The target was a putative Se/S carrier protein-like domain-containing protein from Acetoanaerobium, or possibly one domain of it. The site comprised parts of two helices, the loop following the second, and neighboring strand residues. All structures and binding effects described here were computed, and none was measured.

Target sequence: MYVISFASTHHAMFAEQMLKKADIKIMVIPTPRQIDKSCGISIKFNGTLMDKVIEVMEKYNIDVKGIFEIMPDLSVVVHYPK

Starting nanobody (VHH) sequence: QLQLVESGGGLVQAGGSLRLSCTASGFSVLMGWFRQGPGKEREFVASIFAIKGTTNYADSVKGRFTISRDNAKNTLYLQMNSLKSEDTAVYYCAAPGPLAPVTLTDPDDVAYWGKGTRVTVSS

Co-folded model of the target and the binder:
């Protein structure tokens, strides 16, 4: 499961708006406890969409706290920041 | 409210090298360098994105300058090699405002400027 966390709820909601406008399939979720210390909402997306999602974040200078992969065993892979 | 502080400027002979640093008080997905030569307007030098690390360079510095960043330290770098007298300028660290669709190639795209660090290239 791939998740983006944000600096604030404002950034998360703006990211949702821009991703939907670009026809990128996403889901707004409560921030998973495994990736603690972000704002209370995050965006879930399919990993095959990673490049498209990053393009939107960069295009609009959206303050991304992190990009994480939550594995089936609940371990977390940090894709960003490296 | 992003604060940017440059360092590493100085006097260097033509053909020499210099490395500039910029410490940021917070995060920006896009950061870059501009410069202002004597009697000239501020001009774009280089920019870099945080997530993919995609870079963009002005034609005048391409192949000689390398922009990089350390996201863990909120620090931006500019490695300047093969310096020419034309590179003499005050160099500014720069970032756009959040949630703005800009490329940071025009000074008018910049929301946050550093104080600048002077680079003088002598013959």
């Amino acid at each position: 499961m791939y998740v983006i966390s944000f600096a604030s709820t404002h950034h998360a909601m703006f990211a949702e708006q821009m991703l939907k406008k670009a026809d990128i399939k996403i889901m707004v979720i409560p921030t998973p406890r495994q990736i603690d210390k972000s704002c209370g909402i995050s965006i879930k997306f399919n990993g095959t969409l990673m490049d498209k999602v990053i393009e939107v974040m960069e295009k609009y200078n959206i303050d991304v706290k992190g990009i994480f992969e939550i594995m089936p065993d609940l371990s977390v892979v940090v894709h960003y920041p490296k | 409210q992003l604060q940017l502080v440059e360092s590493g400027g100085g006097l260097v002979q033509a053909g020499g090298s210099l490395r500039l640093s910029c410490t940021a008080s917070g995060f920006s997905v896009l950061m870059g360098w501009f410069r202002q030569g004597p009697g000239k307007e501020r001009e774009f030098v280089a920019s870099i994105f945080a997530i993919k690390g995609t870079t963009n360079y002005a034609d005048s510095v391409k192949g000689r300058f390398t922009i990089s960043r350390d996201n863990a330290k909120n620090t931006l770098y500019l490695q300047m090699n093969s310096l020419k007298s034309e590179d003499t300028a005050v160099y500014y660290c720069a970032a756009p405002g959040p949630l703005a669709p800009v490329t940071l190639t025009d000074p008018d795209d910049v929301a946050y400027w550093g104080k600048g660090t002077r680079v003088t290239v002598s013959s």

Residues were numbered sequentially along each chain, without an antibody scheme. Initially, binder Leu99 lay against target His10, His11, Phe14 and Ile62, while binder Val29, Phe49, Ile51 and Lys52 gathered around target Glu58. Each variant was made from the best design so far, the incumbent, and compared with it.

V29F with A50G was computed to be strongly unfavorable. Val29 had rested against target Glu58 and Asn61, and Ala50 against target Tyr80, but the variant could not be placed reliably. Crowding by phenylalanine or added flexibility from glycine may have been responsible.

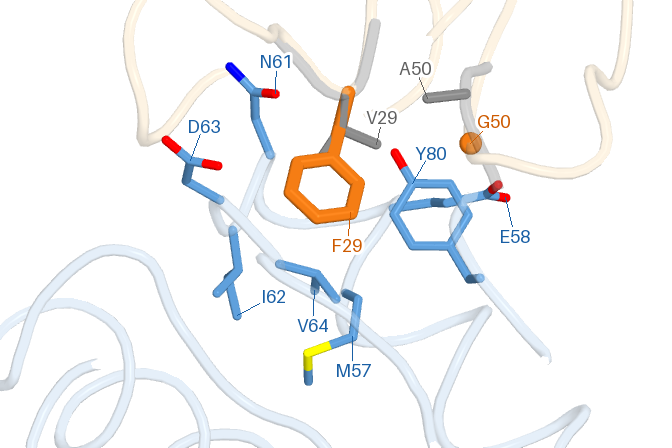
V29F and A50G laid onto the earlier pose near target Glu58, Asn61 and Tyr80, with old side chains gray, new ones orange and target residues blue. The close-ups each come from a single predicted structure, whose polar contacts are dashed; the discussion ignores those that don't recur across predictions.

F49Y was computed to be favorable and entered the incumbent. Both rings lay against target Glu58, which now also formed a backbone hydrogen bond with binder Ile51. The added hydroxyl plausibly suited this acidic neighbor, although no hydrogen bond from it appeared.

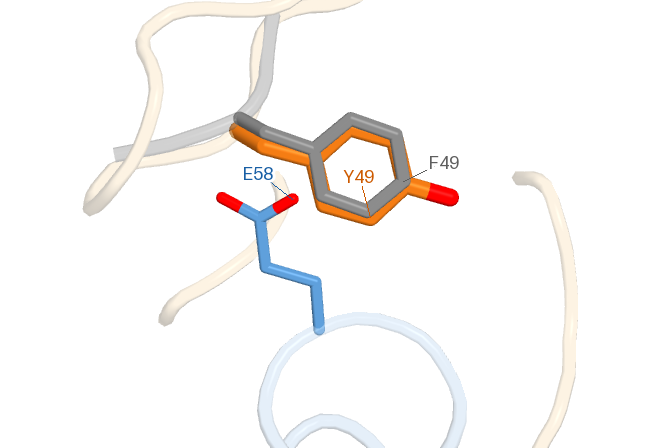
F49Y beside target Glu58.

For V102P, the computed effect was strongly unfavorable. Valine had only grazed target Lys59, so its contacts did not explain why the pose became uncertain. Proline, which restricts the backbone and lacks an amide hydrogen, may have distorted the binder loop.

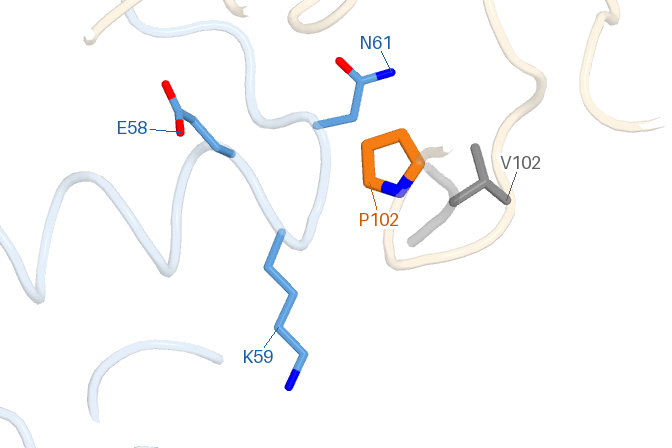
V102P near target Glu58, Lys59 and Asn61.

Y49K was computed to be about neutral, and Tyr49 stayed. Lysine kept the packing against target Glu58 without forming a salt bridge. A long side chain with a polar tip apparently served here with or without a ring.

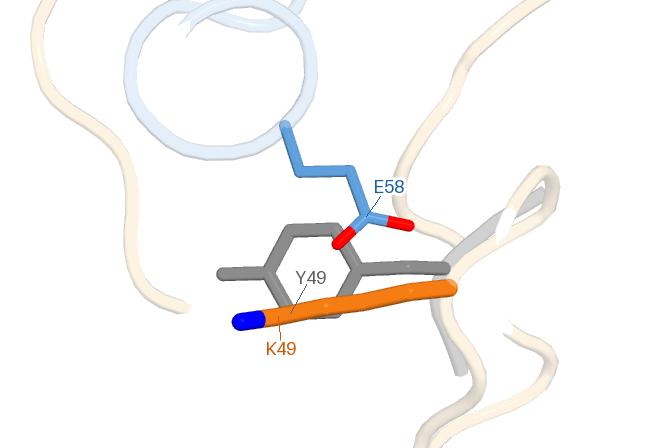
Y49K beside target Glu58.

Together, A100R and D106S were computed to be favorable, and both were carried forward. Ala100 had only brushed the target, whereas Arg100 hydrogen-bonded to target Tyr60, main chain to main chain. Binder Pro101 gained packing against target Lys59, and binder Pro96 gained a backbone hydrogen bond to target Asn61 as Leu99 lost its own. Position 106 had no persistent contact in either form. The loop may have settled differently, but neither mutation could be credited alone.

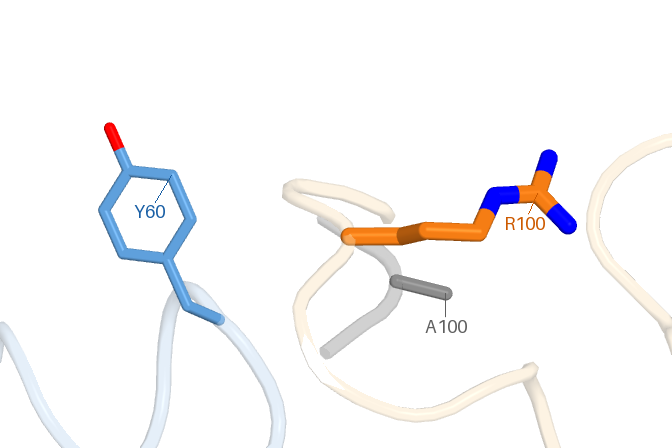
A100R beside target Tyr60.

The variant carrying Y49F and L99M was computed to be unfavorable. Phe49 still met target Glu58, and Met99 retained target His10, His11 and Phe14 but lost Ile62. Binder Val102 gained contacts while Leu30 and Pro101 lost some. Reversing the earlier tyrosine mutation probably contributed, and unbranched methionine may have fitted less snugly than leucine.

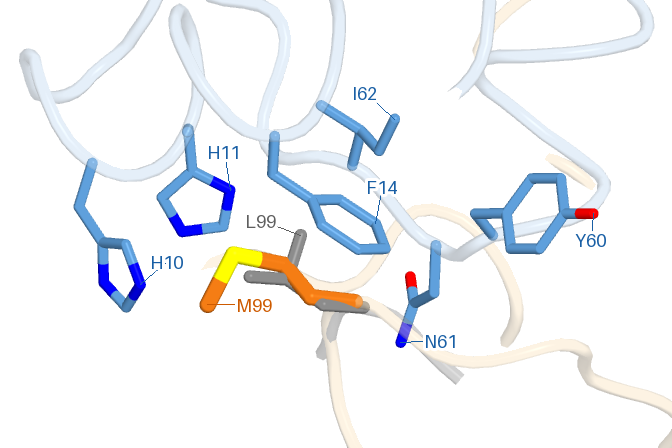
L99M among target His10, His11, Phe14 and Ile62.

Combining L30K with Y49N was computed to be strongly unfavorable. Leu30 had made a backbone hydrogen bond to target Asn61 and Tyr49 had leaned on target Glu58, but no dependable pose remained. Asparagine may have been too short, or the new charge may have unsettled the loop around position 30.

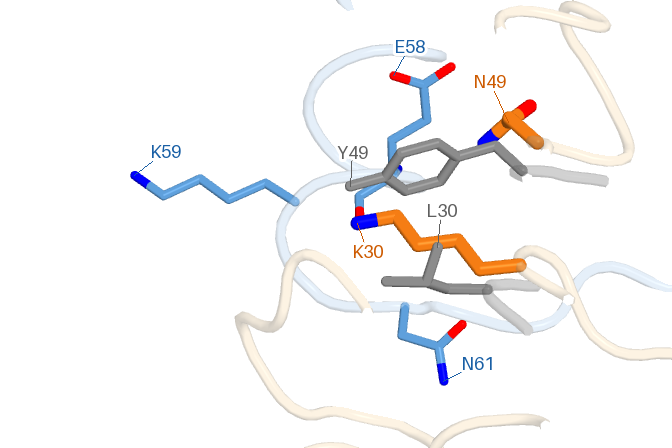
L30K and Y49N near target Glu58, Lys59 and Asn61.

On its own, K52W was computed to be strongly unfavorable. Lysine had lain along target Ile54 and Glu58, with a backbone hydrogen bond to the latter, whereas tryptophan kept only Ile54. A new main-chain bond between binder Val102 and target Lys59 did not compensate. This acidic helix face seemed to prefer a slender, positive side chain to a bulky ring.

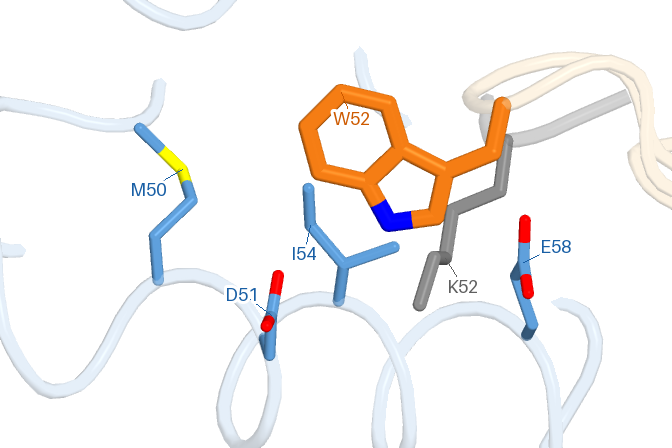
K52W near target Asp51, Ile54 and Glu58.

G97R with R100Q was computed to be favorable, making this variant the incumbent. Position 97 gave up its backbone hydrogen bond to target Asn61, while Gln100 gained one and kept the main-chain bond to target Tyr60. Elsewhere, binder Phe27 moved from target Asp63 to Ala7 and Lys65, binder Val29 switched its backbone bond from target Asn61 to Asp63, and binder Ser28 lost its bond to Asn61. The benefit may have come from this rearrangement, though the mutations were not tested separately.

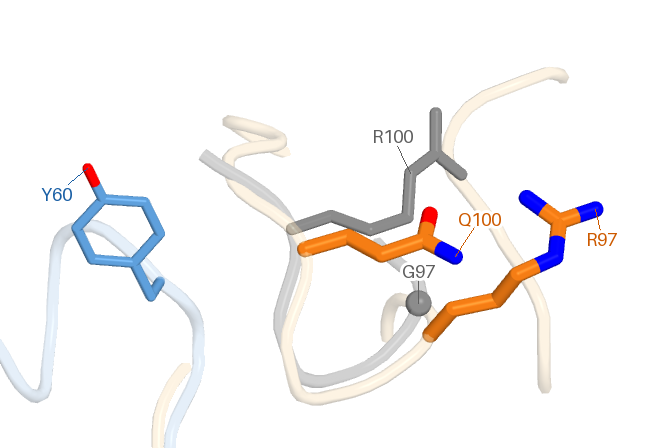
G97R and R100Q with target Tyr60.

For Y49A with R97K, the computed result was strongly unfavorable. Ala49 still touched target Glu58, and Lys97 regained a backbone bond to target Asn61, but binder Phe27 and Val29 reverted to their earlier partners. Either that reversion or alanine's smaller packing surface could have accounted for the decline.

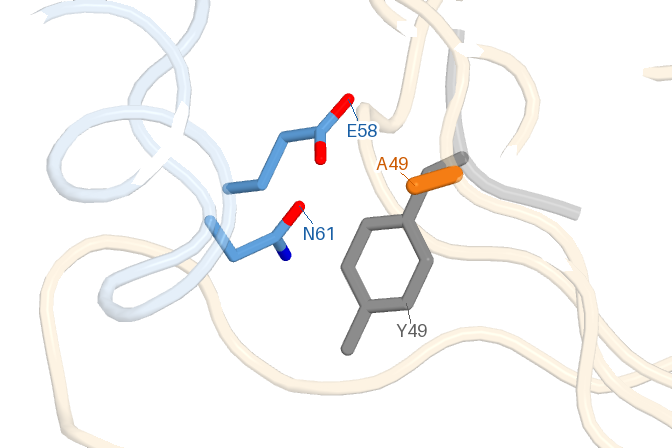
Y49A near target Glu58 and Asn61.

V29Y and I51H were jointly computed to be strongly unfavorable. Val29 had fitted against target Glu58, Asn61 and Ile62, and Ile51 against the hydrophobic patch of target Ile54, Val64 and Tyr80. The variant had no reliable placement, suggesting that a larger, more polar ring was poorly tolerated at one or both positions.

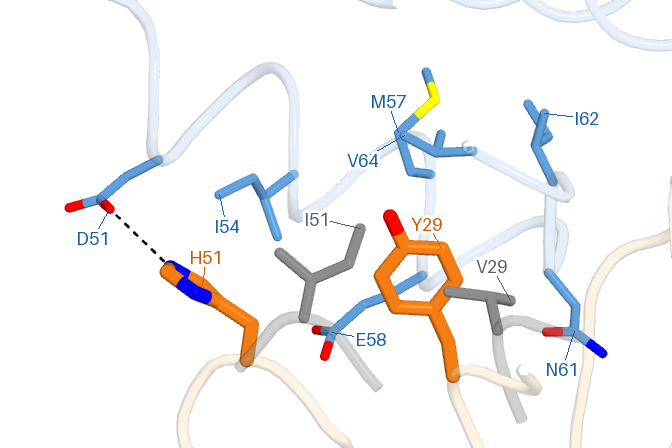
V29Y and I51H near target Ile54, Glu58, Asn61, Ile62 and Val64.

Pairing F27W with K52D was computed to be highly unfavorable. Phe27 had contacted target Ala7 and Lys65, and Lys52 target Ile54 and Glu58; the new pose was too uncertain to interpret. Aspartate may have been repelled by target Asp51 and Glu58, and tryptophan may have been too large.

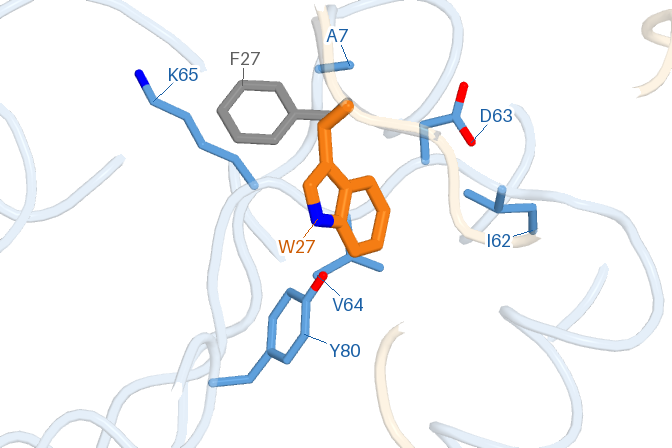
F27W laid onto the earlier pose near target Ala7, Asp63 and Lys65.

S28D with Y49F was computed to be strongly unfavorable. Where serine had skimmed target Asp63, Asp28 brought a like charge close to it. Phe49 stayed against target Glu58, but binder Ile51 lost its backbone bond to that residue, mirroring its gain with F49Y, and binder Phe27 left target Ala7. Repulsion and the missing hydroxyl probably both contributed.

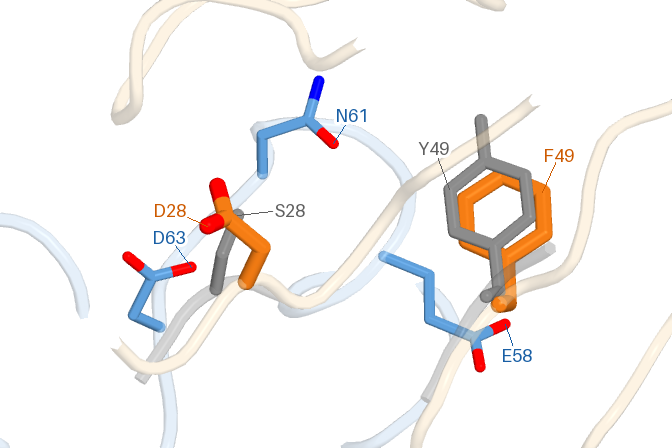
S28D and Y49F near target Glu58, Asn61 and Asp63.

The computed effect of K52R with L99F was strongly unfavorable. Arg52 replaced lysine's packing and backbone bond at target Glu58 with a salt bridge. Phe99 kept leucine's packing partners but lost the main-chain bond to target Asn61, and binder Phe27 and Val29 slipped back to their earlier contacts. The larger side chains may have displaced the binder enough to outweigh the new charge pair.

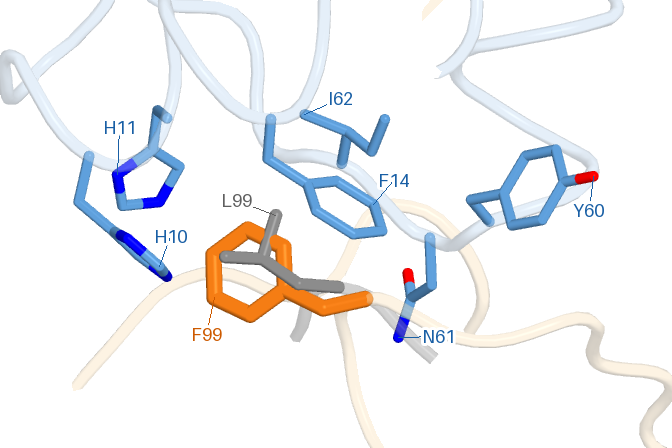
L99F among target His10, His11, Phe14, Asn61 and Ile62.

Introducing K52H and P96H was computed to be highly unfavorable. His52 kept lysine's contacts and added a hydrogen bond to target Glu58, while His96 made a backbone bond to target Asn61, which proline had scarcely reached. However, binder Phe27 lost target Ala7, and binder Pro98 lost target His11. The lost packing, positive charge or proline rigidity may have mattered more than the added bonds.

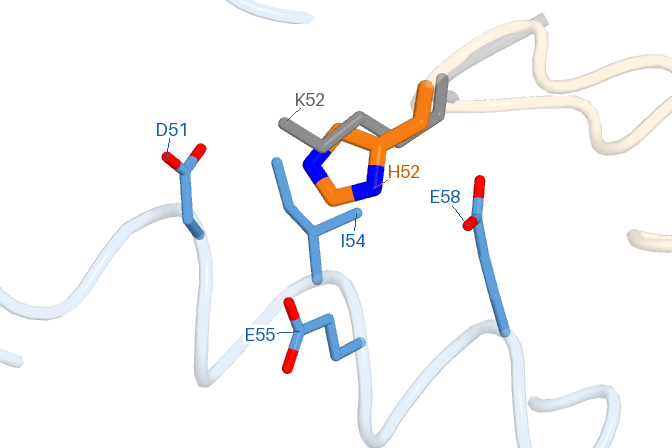
K52H near target Asp51, Ile54, Glu55 and Glu58.

L99I with S106D was computed to be strongly unfavorable. Ile99 preserved the main-chain bonds but no longer reached target Ile62, and position 106 still made no lasting contact. Binder Phe27 left target Ala7, and packing against target Glu58 passed from binder Lys52 to Ile51. Isoleucine's branching near the backbone may have fitted poorly, although an indirect cost of restoring Asp106 could not be excluded.

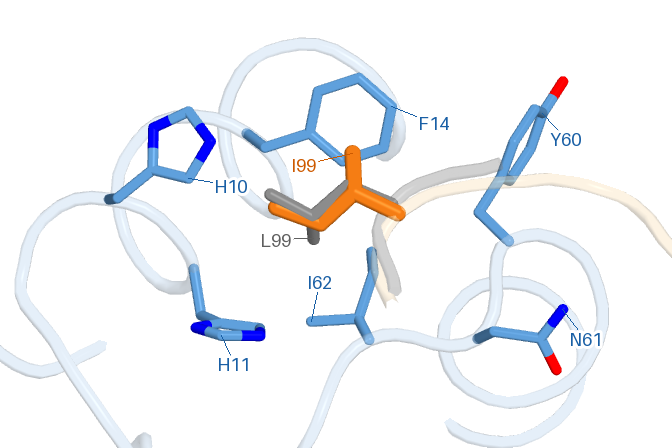
L99I among target His10, His11, Phe14 and Ile62.

The best design overall carried F49Y, G97R, A100Q and D106S, a combination computed to be strongly favorable relative to the start.

Final sequence: QLQLVESGGGLVQAGGSLRLSCTASGFSVLMGWFRQGPGKEREFVASIYAIKGTTNYADSVKGRFTISRDNAKNTLYLQMNSLKSEDTAVYYCAAPRPLQPVTLTSPDDVAYWGKGTRVTVSS

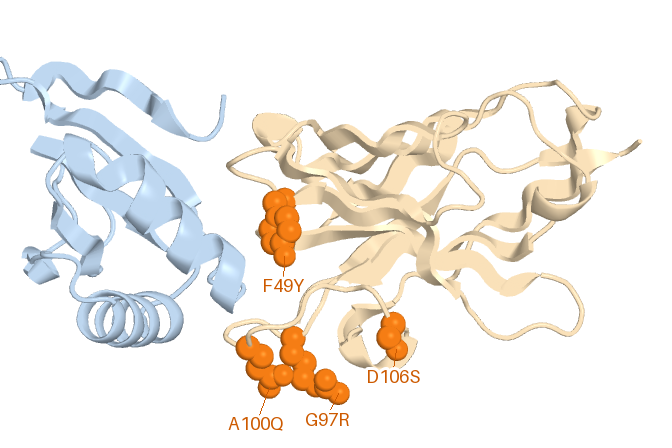
The final complex, with the target pale blue, the binder pale orange and side chains that differ from the start as orange spheres.

The predictions favored leucine at binder position 99, against target His10, His11, Phe14 and Ile62, within a loop whose backbone bonded to target Tyr60 and Asn61. Around target Glu58, they favored lysine at binder position 52 and a long, polar-tipped residue, tyrosine or lysine, at 49. Hydrophobic Phe27, Val29, Leu30, Ala50 and Ile51 supplied much of the binder's remaining packing, although these, like Leu99, were only mutated alongside another position. The predictions argued most directly against tryptophan at 52 and proline at 102, and more tentatively against acidic residues at 28 or 52, short ones at 49, and rings at 29 or 51. They also disfavored extra hydrogen bonds or salt bridges that came at the expense of existing packing.